The starting design is a nanobody (VHH) of 114 residues, directed at an SMI1-KNR4 cell-wall protein from Lentzea, or possibly one domain of it.

Target: MDLVDTWRALLGDVGKPAPQVDWAAVEAELGTALPADYRVLAENYPGLDIGQFLSVFHPVSSGPDEFSLREFAEQTLGNLRKLREDVPGLIPHPLHPEPGGVLPWGVTDNNDFLCWLRKGEPDEWPVVVTSVHEWWVHEGNMQSFLVGVLKREIVCPLFPDDFPDEDVVVESV

Starting design: QVQLVETGGGLVQPGGSLRLSCTASGFTLVILDTTWYRQAPGKQRELVAVIRAFNGRTNYTDSVRGRFTISRDNTKNMVYLQMNSLKPEDTAVYYCNVPNLGSWGQGTQVTVSS

Co-folded model of the target and the binder:
């Protein structure tokens, strides 16, 4: 099953078209290429709210109350840098744009951050989930993480026991 | 730890209004889910309102729905709680918090008395 078929089977129809993405501009502004699974997601879906808990940011914001991927990542990294300065040893990974740094792409209602760990080629980047006091690595890409979590095939220890519901709702922004 | 500052409390008559404010110095608050709680004397702290980081969607406990409005101003890095049609049962210390990252501040006292 290819990337788009897997996303469609997992997420369904959210009733809103994906904004067009200028990938050259997005990747230049972030200073890195992005994984194919995320690019296919963003070409087919807007920003997502999964089960009213897990948010996935899109490269193009829909309005003043929505952050783009870049805006969310920059603000989150700024906060993480401040925490790293204030509490040495708290952050066990480099922070983008540092080599091998985490690059945030999502957040939960508990303020867990979902990040790529930029080790190796973009398509091989694992996912890191963090509440900052806890850090957990999924040894797979973003699509395998979301499939695994939403089908209850993997357990993210930072997520509550009741996520996802059996009939999880995926909504657009 | 992130230090949050609540302001805007006071003494008002029933039916009155107040606007509470929440901010954090040197920390971007508005990219995070922000929650207002309240605690009346001798009672447990209870959730009042939530604003979601991603899409700005809001949720309220039943006793305040239709009377209170949570909002944010991204340019000012502020989260607000507009409280209208205040009742004596709204009397409490009000706190804002950012789950996982924030520490509880001193809060701001709201007193609704005839």
């Amino acid at each position: 099953m290819d990337l788009v078929d897997t996303w469609r089977a997992l997420l369904g129809d959210v009733g809103k078209p994906a904004p067009q993405v200028d990938w050259a501009a997005v990747e230049a502004e972030l200073g890195t290429a992005l994984p194919a699974d995320y690019r296919v997601l963003a070409e087919n879906y807007p920003g997502l709210d999964i089960g009213q808990f897990l948010s996935v940011f899109h490269p193009v914001s829909s309005g003043p109350d929505e952050f783009s991927l870049r805006e969310f990542a920059e603000q989150t990294l700024g906060n993480l840098r401040k925490l790293r300065e204030d509490v040495p040893g708290l952050i066990p990974h480099p922070l983008h744009p540092e080599p091998g740094g985490v690059l945030p792409w999502g957040v939960t209602d508990n303020n867990d951050f979902l990040c790529w760990l930029r080790k190796g080629e973009p398509d091989e980047w694992p996912v890191v989930v963090t509440s900052v006091h806890e850090w957990w690595v999924h040894e797979g890409n973003m699509q395998s993480f979301l499939v695994g979590v939403l089908k209850r095939e993997i357990v993210c220890p930072l997520f509550p026991d009741d996520f996802p519901d059996e009939d999880v709702v995926v909504e657009s922004v | 730890q992130v230090q949050l500052v609540e302001t805007g409390g006071g003494l008002v008559q029933p039916g009155g209004s107040l606007r509470l404010s929440c901010t954090a110095s040197g920390f971007t608050l508005v990219i995070l889910d922000t929650t207002w709680y309240r605690q009346a004397p001798g009672k447990q702290r209870e959730l009042v309102a939530v604003i979601r980081a991603f899409n700005g969607r809001t949720n309220y406990t039943d006793s305040v729905r239709g009377r209170f409005t949570i909002s944010r101003d991204n340019t000012k890095n502020m989260v607000y709680l507009q409280m209208n049609s205040l009742k004596p049962e709204d009397t409490a210390v009000y706190y804002c918090n950012v789950p996982n990252l924030g520490s509880w501040g001193q809060g701001t006292q709201v007193t609704v008395s005839s």

Numbering is sequential along each chain, not an antibody scheme. The binder's CDR1 lies along the target's helix around Gln75 and Asn79, CDR2 meets the strands bearing Asp49 and Ser55, and CDR3 touches the stretch from Asn110 to Phe113. All structures and effects described here come from computation, and none has been checked by experiment. Each mutant is compared with the baseline, the best design so far.

What does G102D do in CDR3, where the glycine makes no lasting contact with the target?

Prediction: The mutant is expected to bind worse, and it cannot be placed reliably. Contacts offer no explanation, though the loop may need glycine's flexibility.

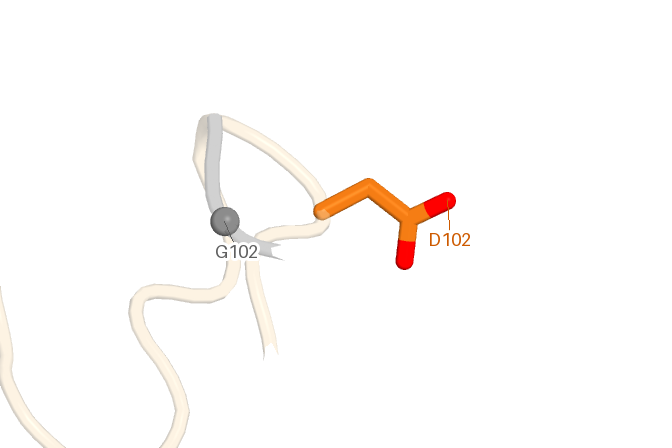
G102D is overlaid on the baseline pose, with the old residue gray, the new one orange and no target residue (otherwise blue) near enough to draw. In every panel, a dashed line is a polar contact in that particular model; some don't hold up in repeat predictions, and the text doesn't count them.

The binder's Asn100 hydrogen-bonds to the target's Asp112 and Asn110 backbone. How does N100T fare?

Prediction: The effect is negative, and the pose becomes uncertain. Threonine may be too short to make both bonds.

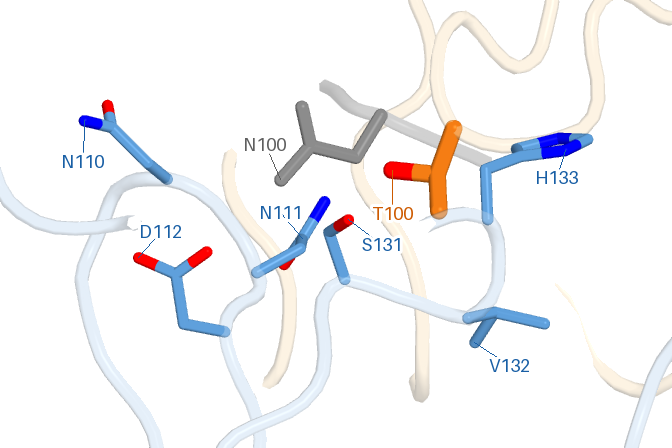
N100T is shown with target Asn110, Asp112 and Ser131.

In CDR2, Asn55 hydrogen-bonds to the target's Asp49. What follows from N55L?

Prediction: A far weaker binder is expected, with no dependable pose. A greasy side chain probably suits this polar spot poorly.

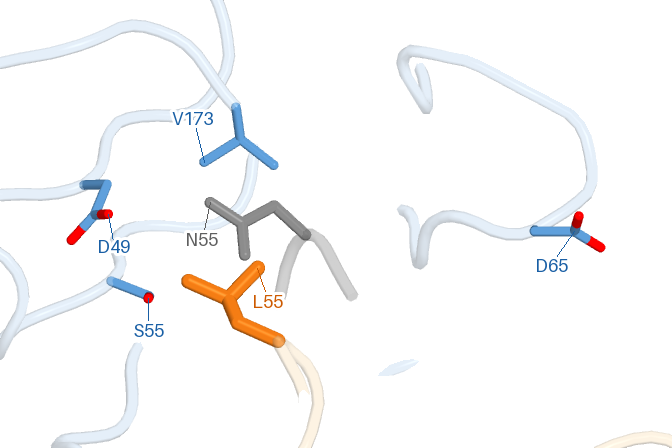
N55L appears with target Asp49, Asp65 and Val173.

What about A53M, at a CDR2 alanine that only grazes the target's Asp65 and Phe67?

Prediction: The change is expected to enhance affinity and enters the baseline. Methionine reaches the target's Phe57, probably filling hydrophobic space, although the binder's Asn55 loses its bond to target Asp49.

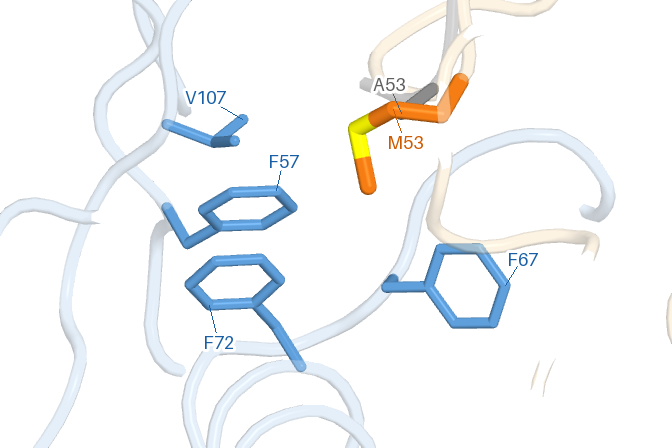
A53M is shown with target Phe57, Phe67 and Phe72.

Binder Gly56 has no steady partner, while Leu101 rests against target Asn111, Phe113 and Val132. How do G56N and L101R fare together?

Prediction: The effect is strongly negative, and no trustworthy pose emerges. Placing a charge on a hydrophobic patch is a plausible cause, but neither change is tested alone.

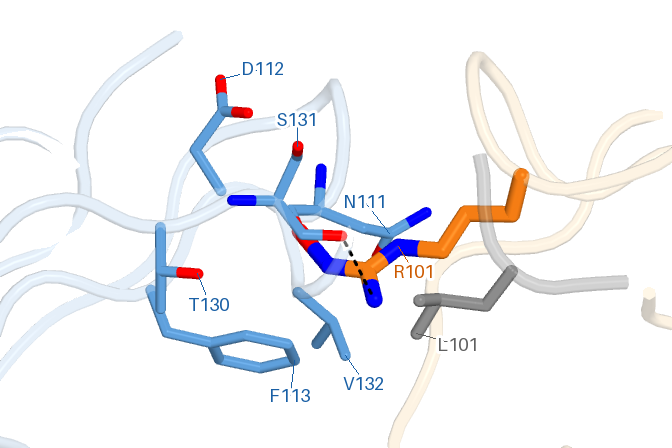
L101R appears with target Asn111, Phe113 and Val132.

The binder's Phe54 spreads over target Gly47, Leu48, Asp49, Ser55, Phe57 and Val173. What does F54L do?

Prediction: The mutant is expected to bind worse. Leucine misses the target's Gly47 and Leu48, suggesting that this surface needs a broad ring to cover it.

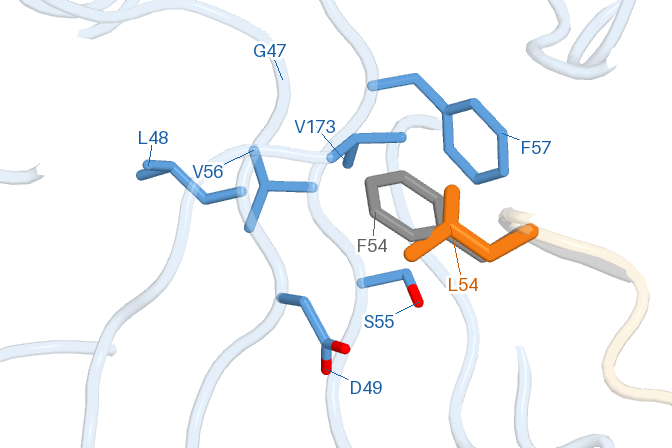
F54L is shown with target Gly47, Leu48 and Phe57.

In CDR1, Phe27 leans on the target's helix at Asn79, Lys82 and Leu83. What happens with F27P?

Prediction: Affinity is expected to fall sharply, and the binding position is unresolved. Proline removes the aromatic surface and may also distort the loop.

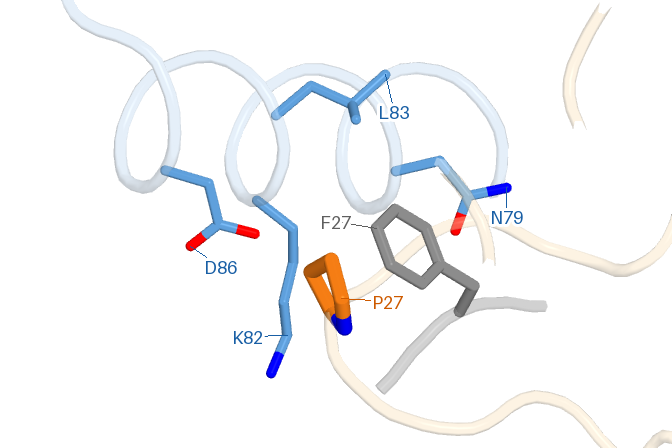
F27P is overlaid on the baseline pose beside target Asn79, Lys82 and Leu83.

Binder Gly26 brushes target Lys82, and Arg52 touches target Gln52 while forming salt bridges with Asp49 and Asp109. What comes of G26L with R52K?

Prediction: The pair is expected to reduce affinity. Leucine gains little, and lysine keeps both bridges but leaves Gln52. The binder's Leu32 and Asp33 also lose contacts with target Asn111. Either change could be responsible.

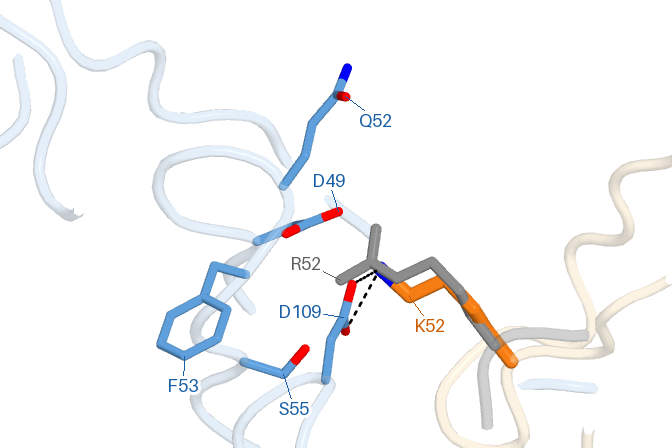
R52K appears with target Asp49, Gln52 and Asp109.

How does F27V affect the binder's contact with target Asn79, Lys82 and Leu83?

Prediction: A weaker binder is expected. Valine retains only Asn79, apparently lacking the reach to span the helix face.

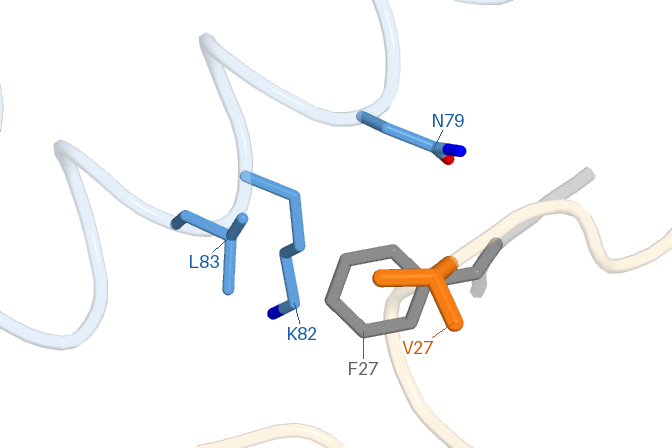
F27V is shown with target Asn79, Lys82 and Leu83.

The binder's Asn55 now only skims target Asp49 and Val173. What is the effect of N55D?

Prediction: It is positive, and the change joins the baseline. The contacts do not explain this: aspartate sits near the like-charged target Asp49, and binder Thr28 loses its hydrogen bond to target Gln75.

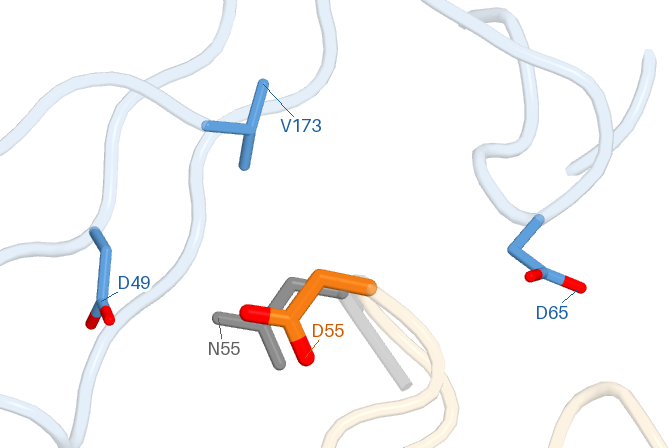
N55D appears with target Asp49, Asp65 and Val173.

In CDR1, Asp33 lies near the target's acidic Asp109 and bonds through its backbone to target Asn111. In CDR2, Gly56 hardly reaches target Asp65. How do D33N and G56R fare?

Prediction: This mutant is expected to bind far better and becomes the baseline. Asn33 adds hydrogen bonds to the target's Asn111 and Thr108 backbone, while Arg56 forms salt bridges with target Asp65 and Glu66. Binder Arg57 and Arg72 also gain bridges, to target Glu171 and Glu66 respectively. Removing repulsion and adding attraction could both help, but their shares cannot be separated.

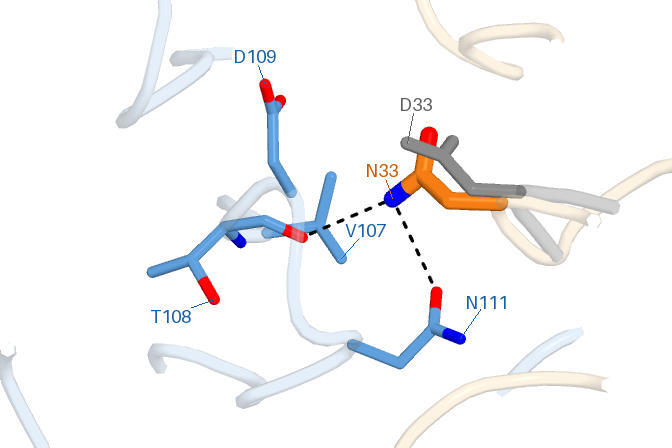
D33N is shown with target Thr108, Asp109 and Asn111.

What does N33Y do, given the asparagine's hydrogen bonds to target Thr108 and Asn111?

Prediction: The effect is strongly negative. Tyrosine still touches target Asp109 and keeps the backbone bond to Asn111, but both side-chain bonds vanish. The site seems to favor a compact amide.

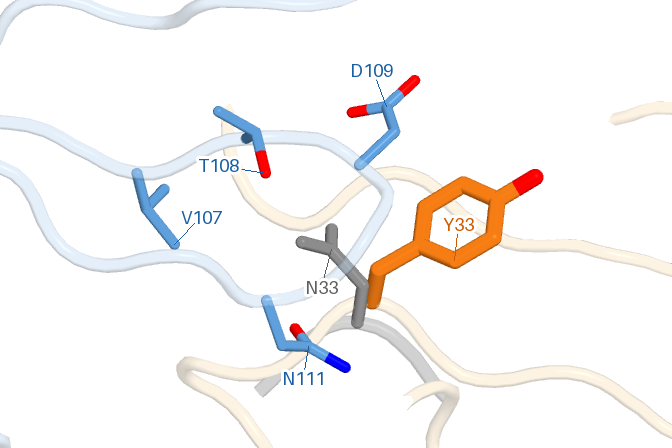
N33Y appears with target Thr108, Asp109 and Asn111.

Binder Phe27 covers target Asn79, Lys82 and Leu83, and Leu32 meets target Asn111 and Phe113. What follows from F27T with L32F?

Prediction: A much weaker binder is expected. The pose shifts, Thr27 holds no steady contact, and Phe32 meets target Gln75, Asn79 and Phe113. Binder Thr28 loses its bonds to Gln75 and Asn79. Lost bulk at 27 and added bulk at 32 may both contribute.

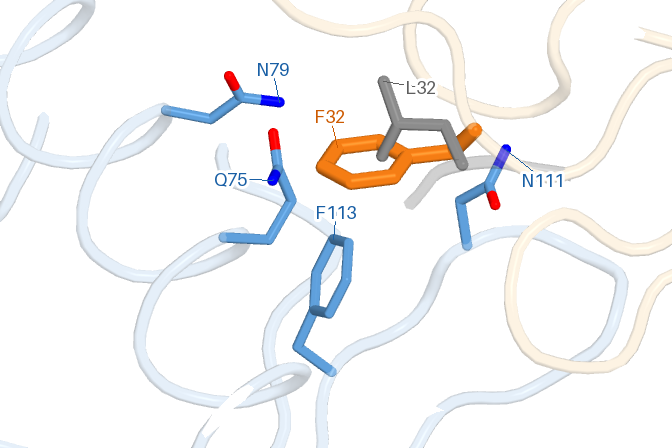
L32F is shown with target Gln75, Asn79 and Phe113.

The binder's Met53 now sits among target Phe57, Phe67 and Phe72. How does M53R fare?

Prediction: It is expected to reduce affinity greatly. Arginine forms a salt bridge with target Asp109 and several hydrogen bonds, but leaves the aromatic cluster. Binder Asn33 also loses its side-chain bonds to target Thr108 and Asn111. The new polar contacts apparently cannot repay these losses.

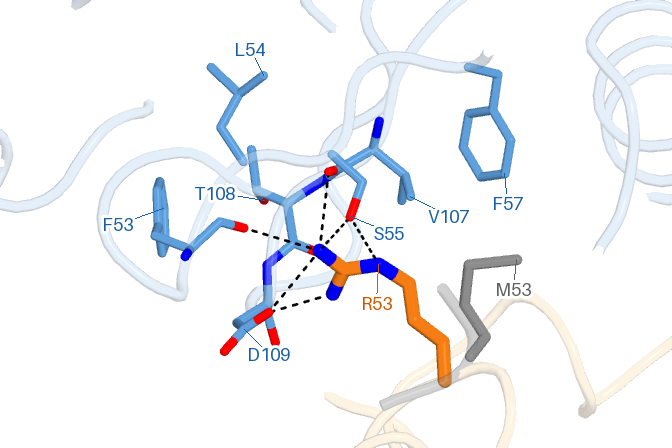
M53R appears with target Phe57, Thr108 and Asp109.

Binder Leu32 contacts target Asn111 and Phe113, while Asn100 engages target Asn110, Asp112 and Ser131. What do L32S and N100H do together?

Prediction: The mutant is expected to bind much worse. Histidine keeps those partners and adds a backbone bond to target His133, whereas serine scarcely reaches its own. Lost packing at 32 is a likely cause, though it is not isolated.

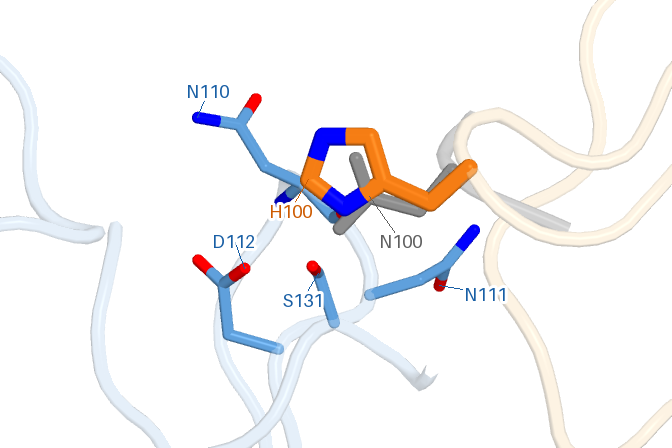
N100H is shown with target Asn110, Asp112 and Ser131.

What does F54L do in the present baseline, where the ring's contacts include target Gly47, Leu48 and Val56?

Prediction: The effect is again negative. Leucine loses all three, and binder Met53 loses target Phe72, supporting the idea that the ring's breadth matters.

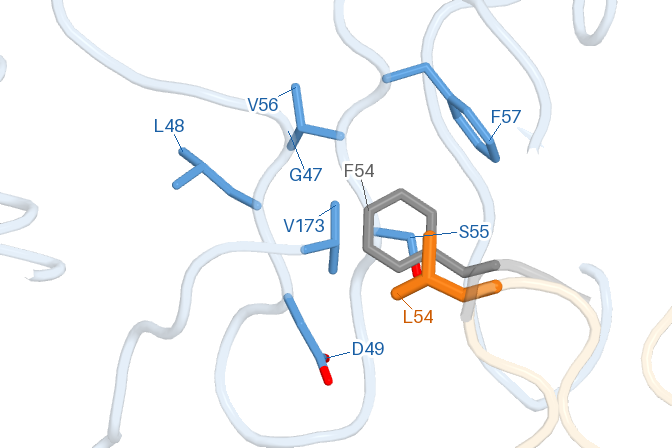
F54L appears with target Gly47, Leu48 and Val56.

In CDR1, Ile31 touches target Phe67, Phe72 and Gln75. What happens with I31V?

Prediction: Affinity is expected to stay about the same, and the baseline keeps isoleucine. Valine gives up only Phe67, a contact that seems dispensable here.

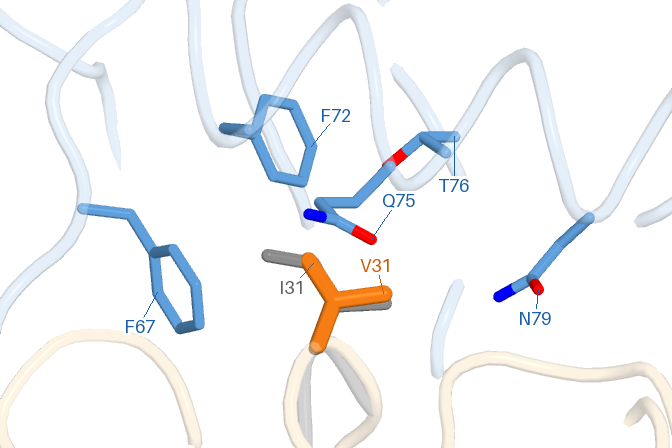
I31V is shown with target Phe67, Phe72 and Gln75.

Binder Asp55 lies near target Asp49, and Arg57 forms salt bridges with target Asp49 and Glu171. What comes of D55K with R57Q?

Prediction: A weaker binder is expected. Lysine takes over the bridge to Glu171, but glutamine makes little contact, and binder Arg56 and Arg72 both lose target Glu66. The disturbed charge network may explain this, without singling out either change.

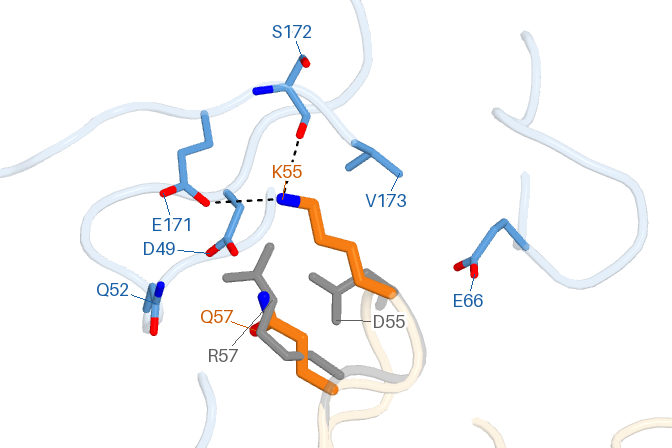
D55K and R57Q appear with target Asp49, Glu66 and Glu171.

The best design overall carries D33N, A53M, N55D and G56R. It has a confidently modelled interface and is predicted to bind far better than the starting design.

Final design: QVQLVETGGGLVQPGGSLRLSCTASGFTLVILNTTWYRQAPGKQRELVAVIRMFDRRTNYTDSVRGRFTISRDNTKNMVYLQMNSLKPEDTAVYYCNVPNLGSWGQGTQVTVSS

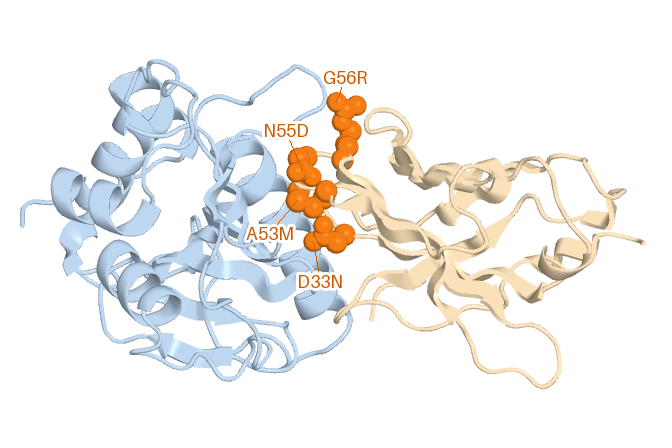
The final complex shows the target in pale blue, the binder in pale orange and the changed side chains as orange spheres.

For this target, the predictions favor broad aromatic side chains at binder positions 27 and 54, covering the helix face and the strands, and methionine at 53 against the phenylalanine cluster. They favor asparagine at 33 and 100 for hydrogen bonds along the target's Thr108 to Asp112. With less certainty, since the evidence comes from paired changes, they support leucine at 32 and 101 beside target Phe113, and arginine at 52, 56 and 57 facing the target's acidic residues. Position 31 tolerates valine, and 55 prefers aspartate for reasons that remain unclear.

The predictions argue against shrinking the aromatics, putting charge into hydrophobic contacts, and placing tyrosine at 33, leucine at 55 or aspartate at 102. Added contacts are a poor guide when they displace the packing and hydrogen bonds already in place.